User: The target is a plasmid maintenance system killer family protein from endosymbiont GvMRE of Glomus versiforme.

Target sequence: MPQLVKRKKFKDPAVEEYMLGKWFKQWSGIQPAEKARWRIKVVVNARDKKDFNVFSGFRFEPIEAVKDYYSIRIGGQWRCFFLWENNQAWEIEISKHDYKKVKRR

Starting nanobody, numbered sequentially: QVQLQESGGGLVAAGGSLRLSCAASGNISSFLIIGWYRQAPGKERELVASIFSGSFKYYADSVKGRFTISRDNAKNTVYLAMASLKPEDTAVYYCAANNKRIDMDRFFDPSSYNYWGQGTQVTVSS

Backbone model:
Amino acid sequence: MPQLVKRKKFKDPAVEEYMLGKWFKQWSGIQPAEKARWRIKVVVNARDKKDFNVFSGFRFEPIEAVKDYYSIRIGGQWRCFFLWENNQAWEIEISKHDYKKVKRR
Amino acid sequence: QVQLQESGGGLVAAGGSLRLSCAASGNISSFLIIGWYRQAPGKERELVASIFSGSFKYYADSVKGRFTISRDNAKNTVYLAMASLKPEDTAVYYCAANNKRIDMDRFFDPSSYNYWGQGTQVTVSS
């Protein structure tokens, strides 16, 4: 079955700019900012989900309600959400809240 | 007990290349992270490159574009290919690894790594 939906790397293009160092008022509460940017860089460049299990602080978790979606913690309440497809992350976004349930192990 | 053994060091002219090897006595797939540190005389150890259990690779800014880390699970070995070598790359190079998750805040801290080789000398002459 051919792929009918073209995935965007970033669901929110501002995340790419933030990762590269740009300051955004909406994310000024993510501290320390450079640690958060480093975590997002791991998401962007990972090609295997095992990469997310190296760090204890990542809290790599599937999103129970949405198949193939995952998140990692990037600071405080803030998480980086992404679709995992074809051995890479897609639709990358940042969100501050815990409305998505942690998948049980 | 798992042991790491480096090889491939030596004397090389500036602009030259070397490939370092880190052979493990145990299965390298059991490590979550394997990396290379280096220590020049009078300086602290610095993380040069790491490869995660999946695919992610880290490089220090001073070596990006010149060094390549890779893993060969069949040979139970991690490599550091070094090109365009500079006198500033002169150091003892150490292979380091950890089989448990590490604290991201201590990613660069040598204390995060429980397994170390004995080191191999790389000397780059002008």

All structures and outcomes here are model predictions, untested by experiment.

The first variant has leucine in place of the binder's Phe52, serine in place of Asp103 and methionine in place of Phe107. Phe52 rests against target Asp51, Val54 and Phe55, Asp103 grazes the target, and Phe107 meets its Trp38 and Phe55. Is this an improvement or a liability?

Reply: Neither; it's predicted to be neutral, so the starting nanobody remains the working design. Leu52 and Met107 preserve most of the nonpolar contacts. Ser103 gains a backbone hydrogen bond with target Ser56, perhaps offset by binder Ile102 losing one with target Val54.

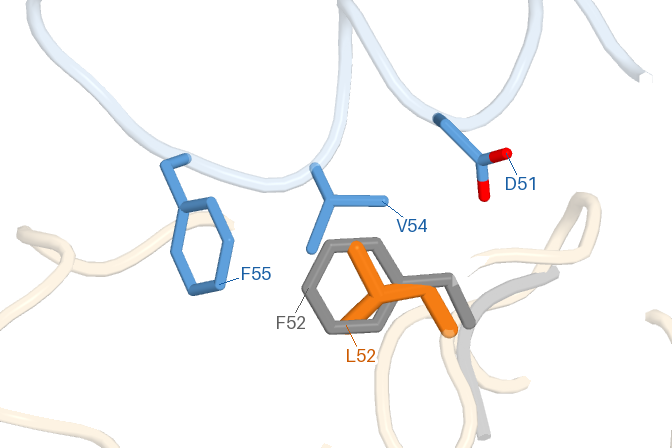
Leucine in place of Phe52 near target Asp51, Val54 and Phe55, with the old side chain gray, the new orange and the target blue. Throughout, dashed lines are the polar contacts of just the one model drawn; the text counts only contacts that most of the models share.

User: Does leucine in place of Ser53, glycine in place of Ser55 and lysine in place of Arg101 reduce affinity? Ser53 makes little contact, Ser55 hydrogen-bonds to target Arg47 and Asp51, and Arg101 lies along target residues 53–56.

Reply: No, predicted affinity rises, making this the working design. Leu53 meets target Lys50, plausibly adding nonpolar contact along its stem. Gly55 keeps the backbone bond to Asp51, Lys101 covers arginine's stretch, and binder Asp105 gains a salt bridge to target Arg39. No single mutation can be credited.

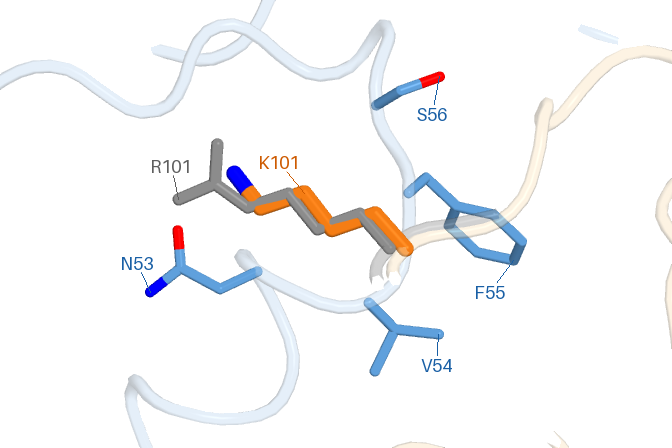
Lysine in place of Arg101, beside target Asn53, Val54, Phe55 and Ser56.

User: Should I worry about lysine in place of Leu32, with leucine in place of both Phe56 and Met104? Leu32 skims target Val54; Phe56 touches target Val42, Asn45 and Asp51; Met104 touches target Arg39, Phe55 and Phe58.

Reply: No, predicted binding barely moves, and the working design stays. Leu56 reproduces phenylalanine's contacts, suggesting the ring is dispensable. Leu104 meets target Lys35, Trp38 and Phe55, while the Arg39 salt bridge disappears.

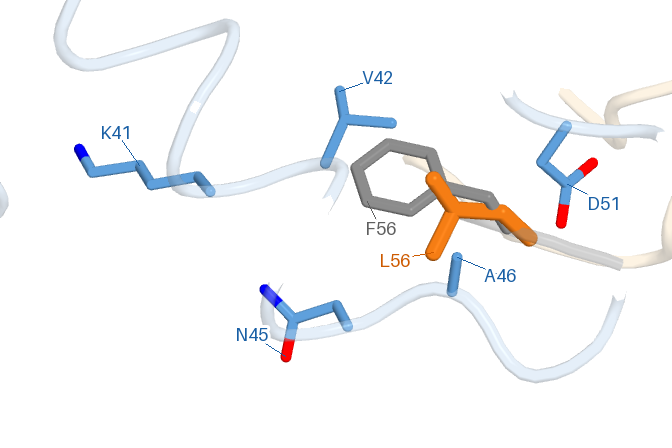
Leucine in place of Phe56, near target Val42, Asn45 and Asp51.

User: Take those two leucines again, now with methionine in place of Asp105, which forms salt bridges with target Lys35 and Arg39. Does this retain, exceed or fall short of the working design's binding?

Reply: It exceeds it in the model and is carried forward. Met105 lies against target Glu34, Lys35 and Trp38, and Leu104 against Trp38, Arg39, Val42, Phe55 and Phe58. Nonpolar packing may be worth more here than exposed salt bridges, though this variant also differs from the previous one at position 32.

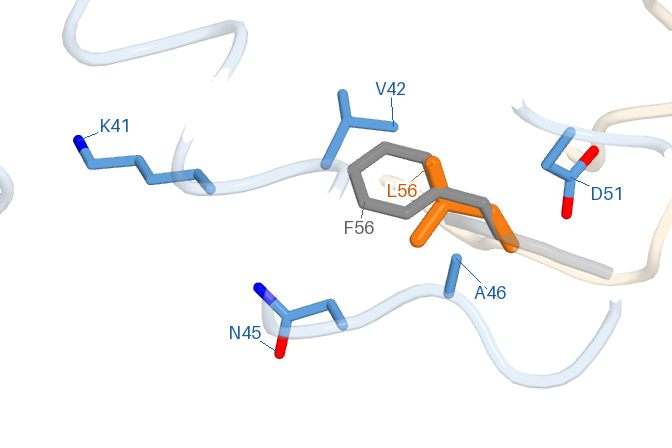
Leucine in place of Phe56, with target Lys41, Val42, Asn45, Ala46 and Asp51.

User: Does the complex tighten or loosen with lysine in place of Leu32, alanine in place of Ile33 and phenylalanine in place of Tyr58? Leu32 now touches target Val54, Ile33 has no steady partner, and Tyr58 touches target Trp38.

Reply: The modelled complex tightens, so this becomes the working design. Lys32 still touches Val54, while the other two make no lasting contact. The contacts don't explain the gain.

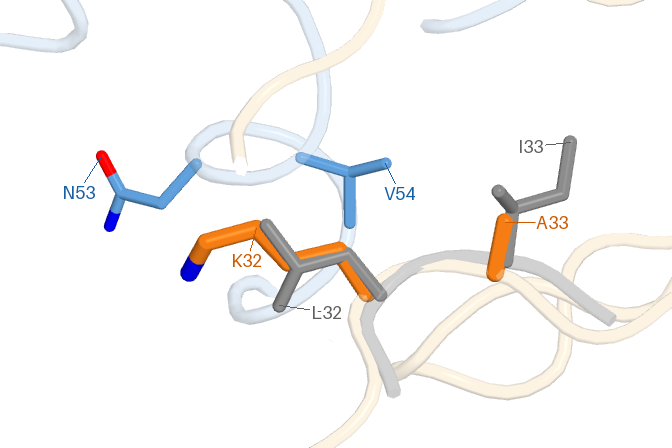
Lysine in place of Leu32 and alanine in place of Ile33, near target Asn53 and Val54.

User: Is it a help or a liability to put leucine in place of Lys32, glutamate in place of Leu53 and glutamine in place of Leu56? Leu53 rests on target Lys50, and Leu56 on target Val42, Asn45, Asp51 and Phe55.

Reply: A severe predicted liability, with no reliable placement on the target. Leu32 was tolerated earlier, so the likelier causes are glutamate near target Asp51 or polar glutamine on a largely nonpolar patch.

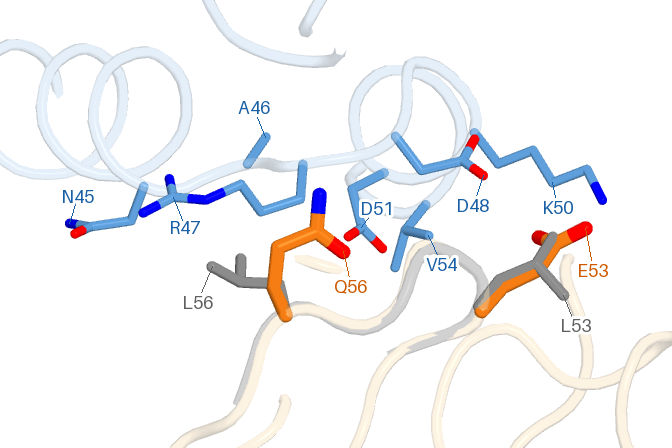
Glutamine in place of Leu56 and glutamate in place of Leu53, overlaid on the earlier pose near target Asn45, Lys50 and Asp51.

User: Does affinity drop with histidine in place of Leu53, alanine in place of Gly54 and tyrosine in place of Leu56? All three original backbones hydrogen-bond to target Asp51.

Reply: Yes, predicted affinity drops sharply, and no dependable pose emerges. This turn may need glycine's small size or flexibility to cradle Asp51, although either ring could contribute.

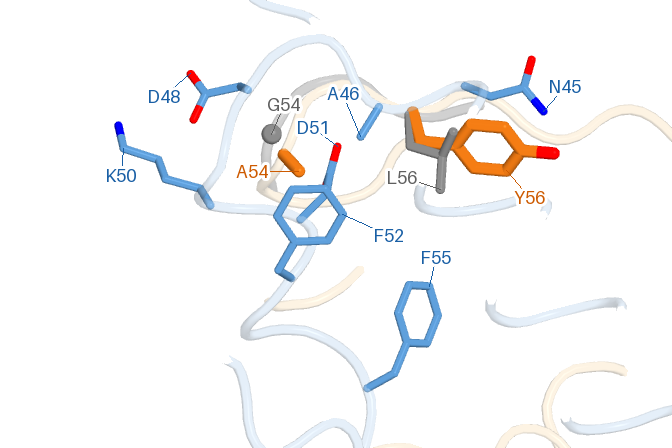
Tyrosine in place of Leu56 and alanine in place of Gly54, overlaid on the earlier pose near target Asn45, Lys50 and Asp51.

User: I'm worried about leucine in place of Phe52, valine in place of Leu53 and methionine in place of Leu56. That changes contacts with target Val54, Lys50 and Val42, respectively. Should I be?

Reply: No, predicted binding holds level, and the working design stands. Leu52 covers target Asp51, Val54 and Phe55, Val53 keeps Lys50, and Met56 reaches Val42, Asn45 and Ala46. These sites seem to accept nonpolar exchanges.

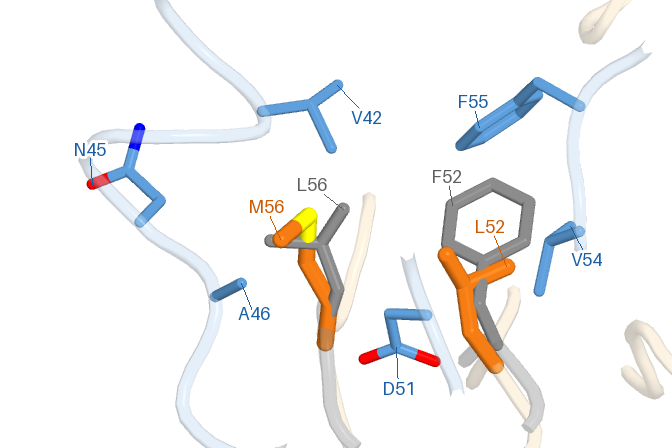
Methionine in place of Leu56 and leucine in place of Phe52, near target Val42, Asn45, Val54 and Phe55.

User: How does the working design compare with tyrosine in place of Gly54, alanine in place of Gly55 and aspartate in place of Lys101? The glycines bond to target Asp51; Lys101 lies along target Val54, Phe55 and Ser56.

Reply: The variant falls far short in predicted binding. Tyr54 touches target Lys50, Asp51 and Val54 but loses its backbone bond, which Ala55 keeps. Asp101 only hydrogen-bonds to target Ser56, and binder Ile102 loses its bond to Val54. Both loops appear to lose anchorage.

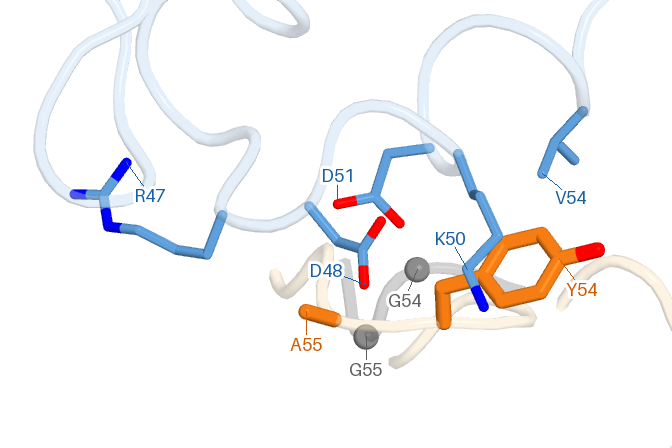
Tyrosine in place of Gly54 and alanine in place of Gly55, near target Arg47, Lys50 and Asp51.

User: Is the complex tighter or looser with lysine in place of Phe52, methionine in place of Leu56 and alanine in place of Leu104? All three originals touch target Phe55.

Reply: Much looser in the model, without a trustworthy pose. Met56 was tolerated before, which points to the charge at 52 or the lost bulk at 104.

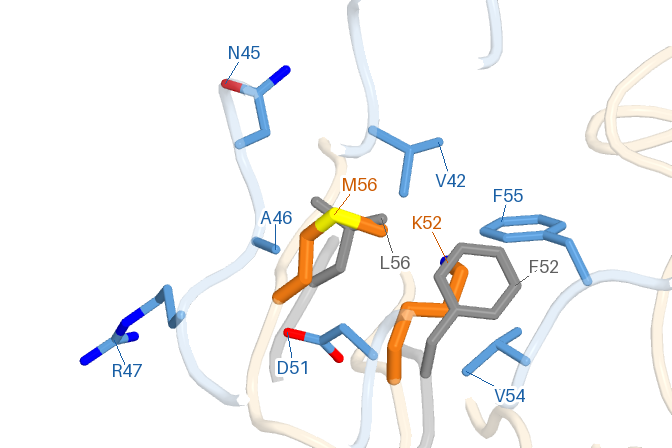
Methionine in place of Leu56 and lysine in place of Phe52, near target Val42, Asp51 and Phe55.

User: Does histidine in place of Lys32, asparagine in place of Ile102 and aspartate in place of Leu104 help or hurt? Lys32 touches target Val54, Ile102 pairs backbones with target Val54 and Ser56, and Leu104 sits among the target's aromatics.

Reply: It hurts predicted binding. His32 keeps its contact, but Asn102 loses the Val54 bond. Asp104 bonds to target Trp38 and forms a salt bridge with Arg39, which probably can't repay burying a charge among rings.

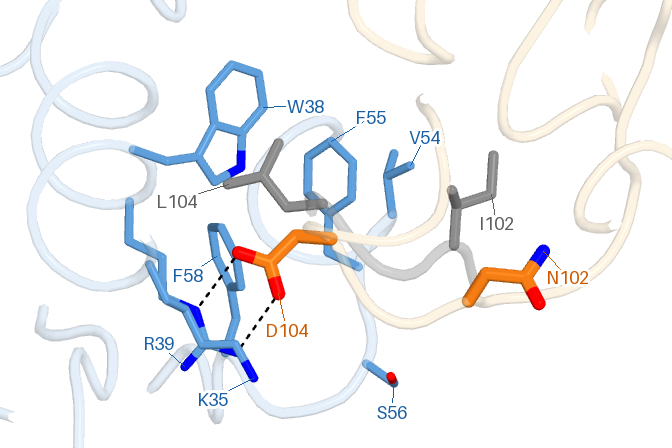
Aspartate in place of Leu104 and asparagine in place of Ile102, near target Trp38, Arg39, Phe55 and Ser56.

User: Does valine in place of Leu56, arginine in place of Lys101 and serine in place of Leu104 lower affinity? Each original touches target Phe55, and both leucines reach target Val42.

Reply: Yes, computed affinity falls. Arg101 hydrogen-bonds to target Asn53 and Ser104 to Arg39, but neither shortened side chain reaches Val42. Lost nonpolar coverage is the likely cost.

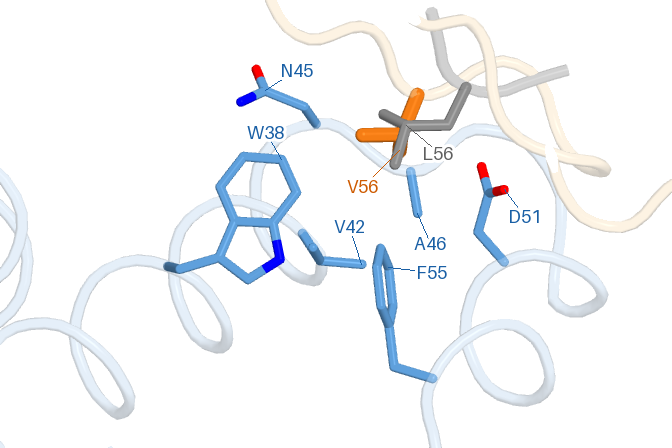
Valine in place of Leu56, near target Val42, Asn45, Ala46 and Asp51.

User: Could tyrosine in place of Phe52, with aspartate in place of both Gly54 and Leu56, wreck binding? Phe52 covers target Val54 and Phe55; the others bond to target Asp51.

Reply: Yes, predicted binding worsens greatly, and the pose becomes uncertain. Two new carboxylates beside Asp51 would plausibly repel it.

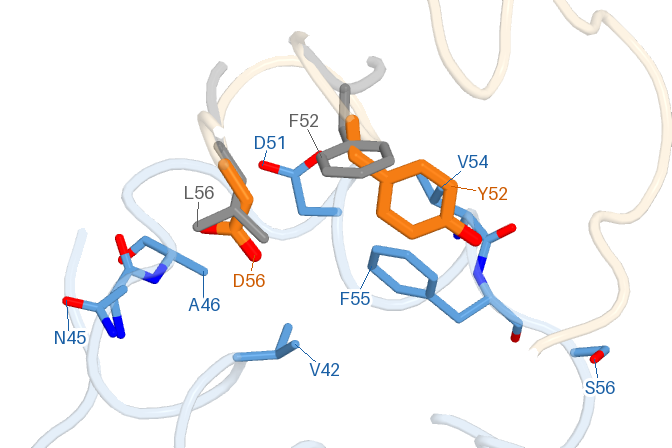
Aspartate in place of Leu56 and tyrosine in place of Phe52, overlaid on the earlier pose near target Val42, Asp51 and Phe55.

User: Is binding retained with leucine in place of both Gly54 and Asp103, and valine in place of Met105? Gly54 bonds to target Asp51, Asp103 brushes target Ser56, and Met105 reaches target Glu34, Lys35 and Trp38.

Reply: It falls far short in the model, with no settled pose. Leu54 may crowd the turn, and valine may lack methionine's reach.

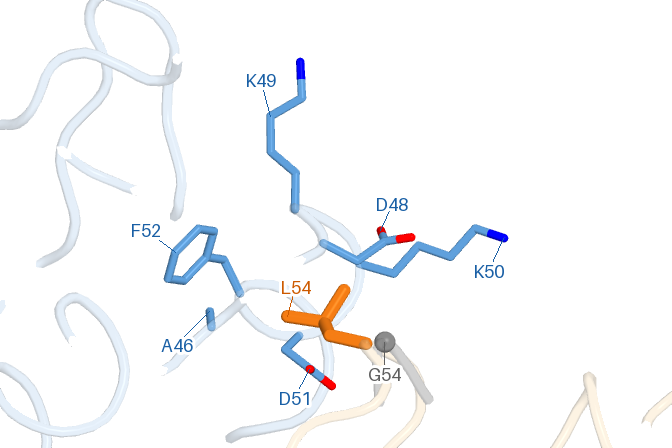
Leucine in place of Gly54, overlaid on the earlier pose near target Asp48, Lys50 and Asp51.

User: Does tryptophan in place of Lys32, glutamate in place of Gly54 and valine in place of Gly55 tighten or loosen things? Lys32 contacts target Val54, and the glycines hold target Asp51.

Reply: The modelled complex loosens greatly and has no convincing pose. Added bulk and negative charge beside Asp51 are plausible causes; tryptophan's part is unclear.

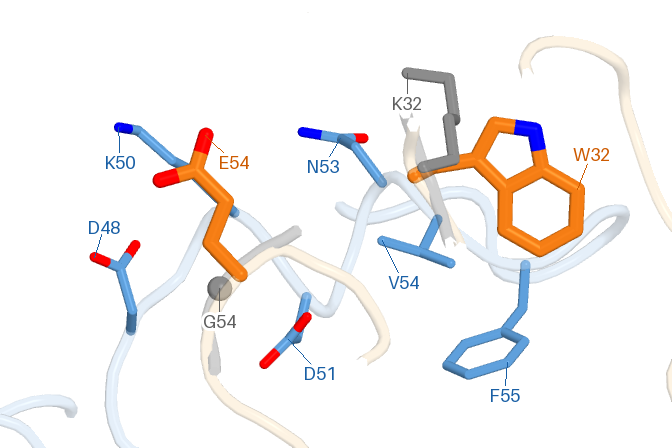
Tryptophan in place of Lys32 and glutamate in place of Gly54, overlaid on the earlier pose near target Asp51 and Val54.

User: Is valine in place of Lys32, aspartate in place of Ile102 and histidine in place of Met105 an improvement? The first two contact target Val54, and Met105 lies against the target helix at Trp38.

Reply: It's a predicted liability. Val32 keeps its contact and Asp102 both backbone bonds, but His105 has no steady partner and binder Leu104 loses target Arg39. Weaker packing on the helix may be responsible.

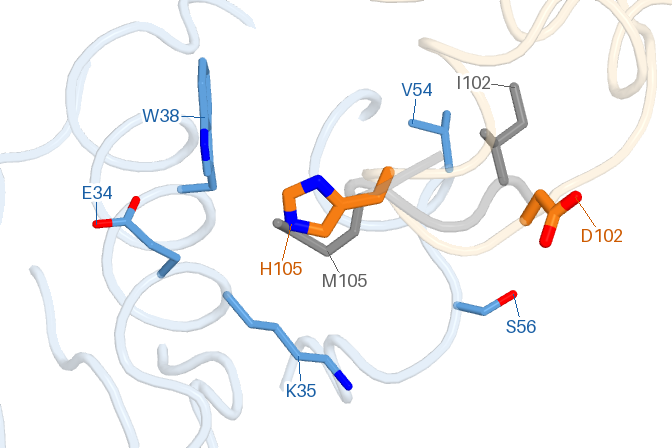
Aspartate in place of Ile102 and histidine in place of Met105, near target Lys35, Trp38, Val54 and Ser56.

User: Does affinity suffer with tryptophan in place of Lys32, histidine in place of Phe52 and leucine in place of Lys101? All three originals touch target Val54.

Reply: Yes, heavily, by prediction, and no clear pose remains. Crowding or added polarity around Val54 could explain it, but the mutations can't be separated.

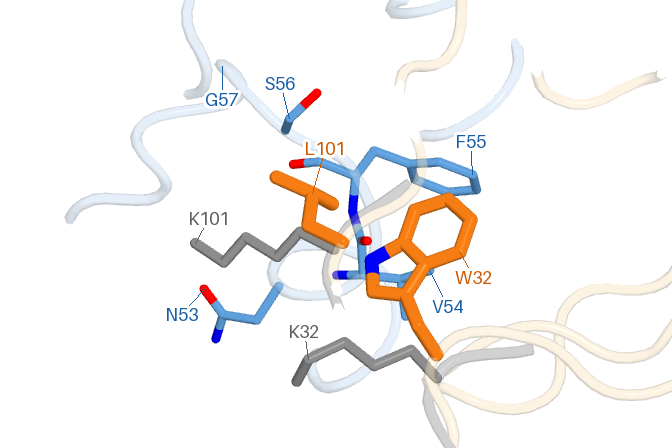
Leucine in place of Lys101 and tryptophan in place of Lys32, overlaid on the earlier pose near target Asn53, Val54 and Phe55.

User: Should I worry about leucine in place of Phe52, aspartate in place of Gly54 and methionine in place of Ile102? Phe52 and Ile102 contact target Val54, and Gly54 bonds to target Asp51.

Reply: Yes, binding is predicted to be far worse, with no reliable pose. Leu52 was tolerated twice, and every variant replacing Gly54 fares badly, so Asp54 is the main suspect.

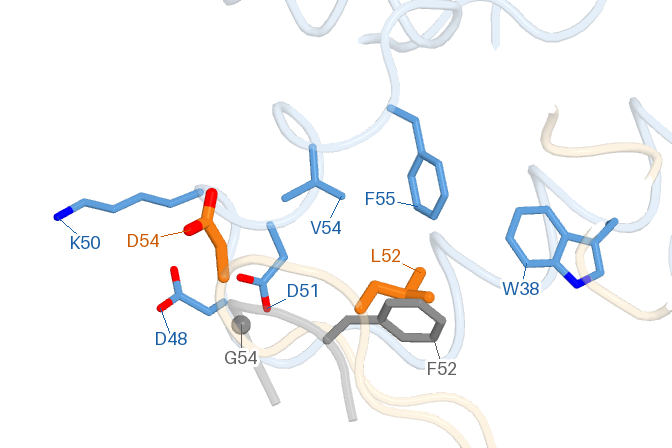
Leucine in place of Phe52 and aspartate in place of Gly54, near target Asp51, Val54 and Phe55.

User: Which design is best overall, and what does this target want?

Reply: The working design from the fifth variant has a confidently modelled interface and far better predicted binding than the start.

Its sequence: QVQLQESGGGLVAAGGSLRLSCAASGNISSFKAIGWYRQAPGKERELVASIFLGGLKFYADSVKGRFTISRDNAKNTVYLAMASLKPEDTAVYYCAANNKKIDLMRFFDPSSYNYWGQGTQVTVSS

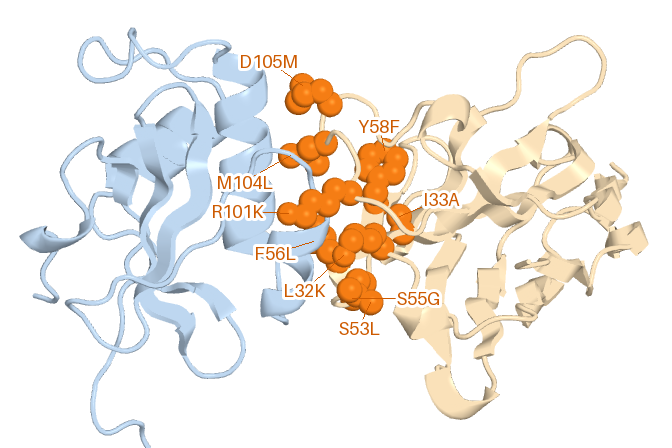
The whole final complex, with the target pale blue, the binder pale orange and changed side chains as orange spheres.

The predictions favor a CDR2 turn whose backbone, at binder positions 53–56, hydrogen-bonds to target Asp51, with glycine at 54 and 55. Around it they favor nonpolar side chains: phenylalanine or leucine at 52 against target Val54 and Phe55, leucine or valine at 53 against Lys50, and leucine or methionine at 56 against Val42.

In CDR3, they favor lysine at 101 along target residues 54–56, backbone pairing from Ile102, leucine at 104 among target Trp38, Phe55 and Phe58, and methionine at 105 against the helix.

They disfavor any side chain at 54, acids near target Asp51, and small or polar residues at 104, even ones that add hydrogen bonds. Since mutations always come in groups, each preference is an inference.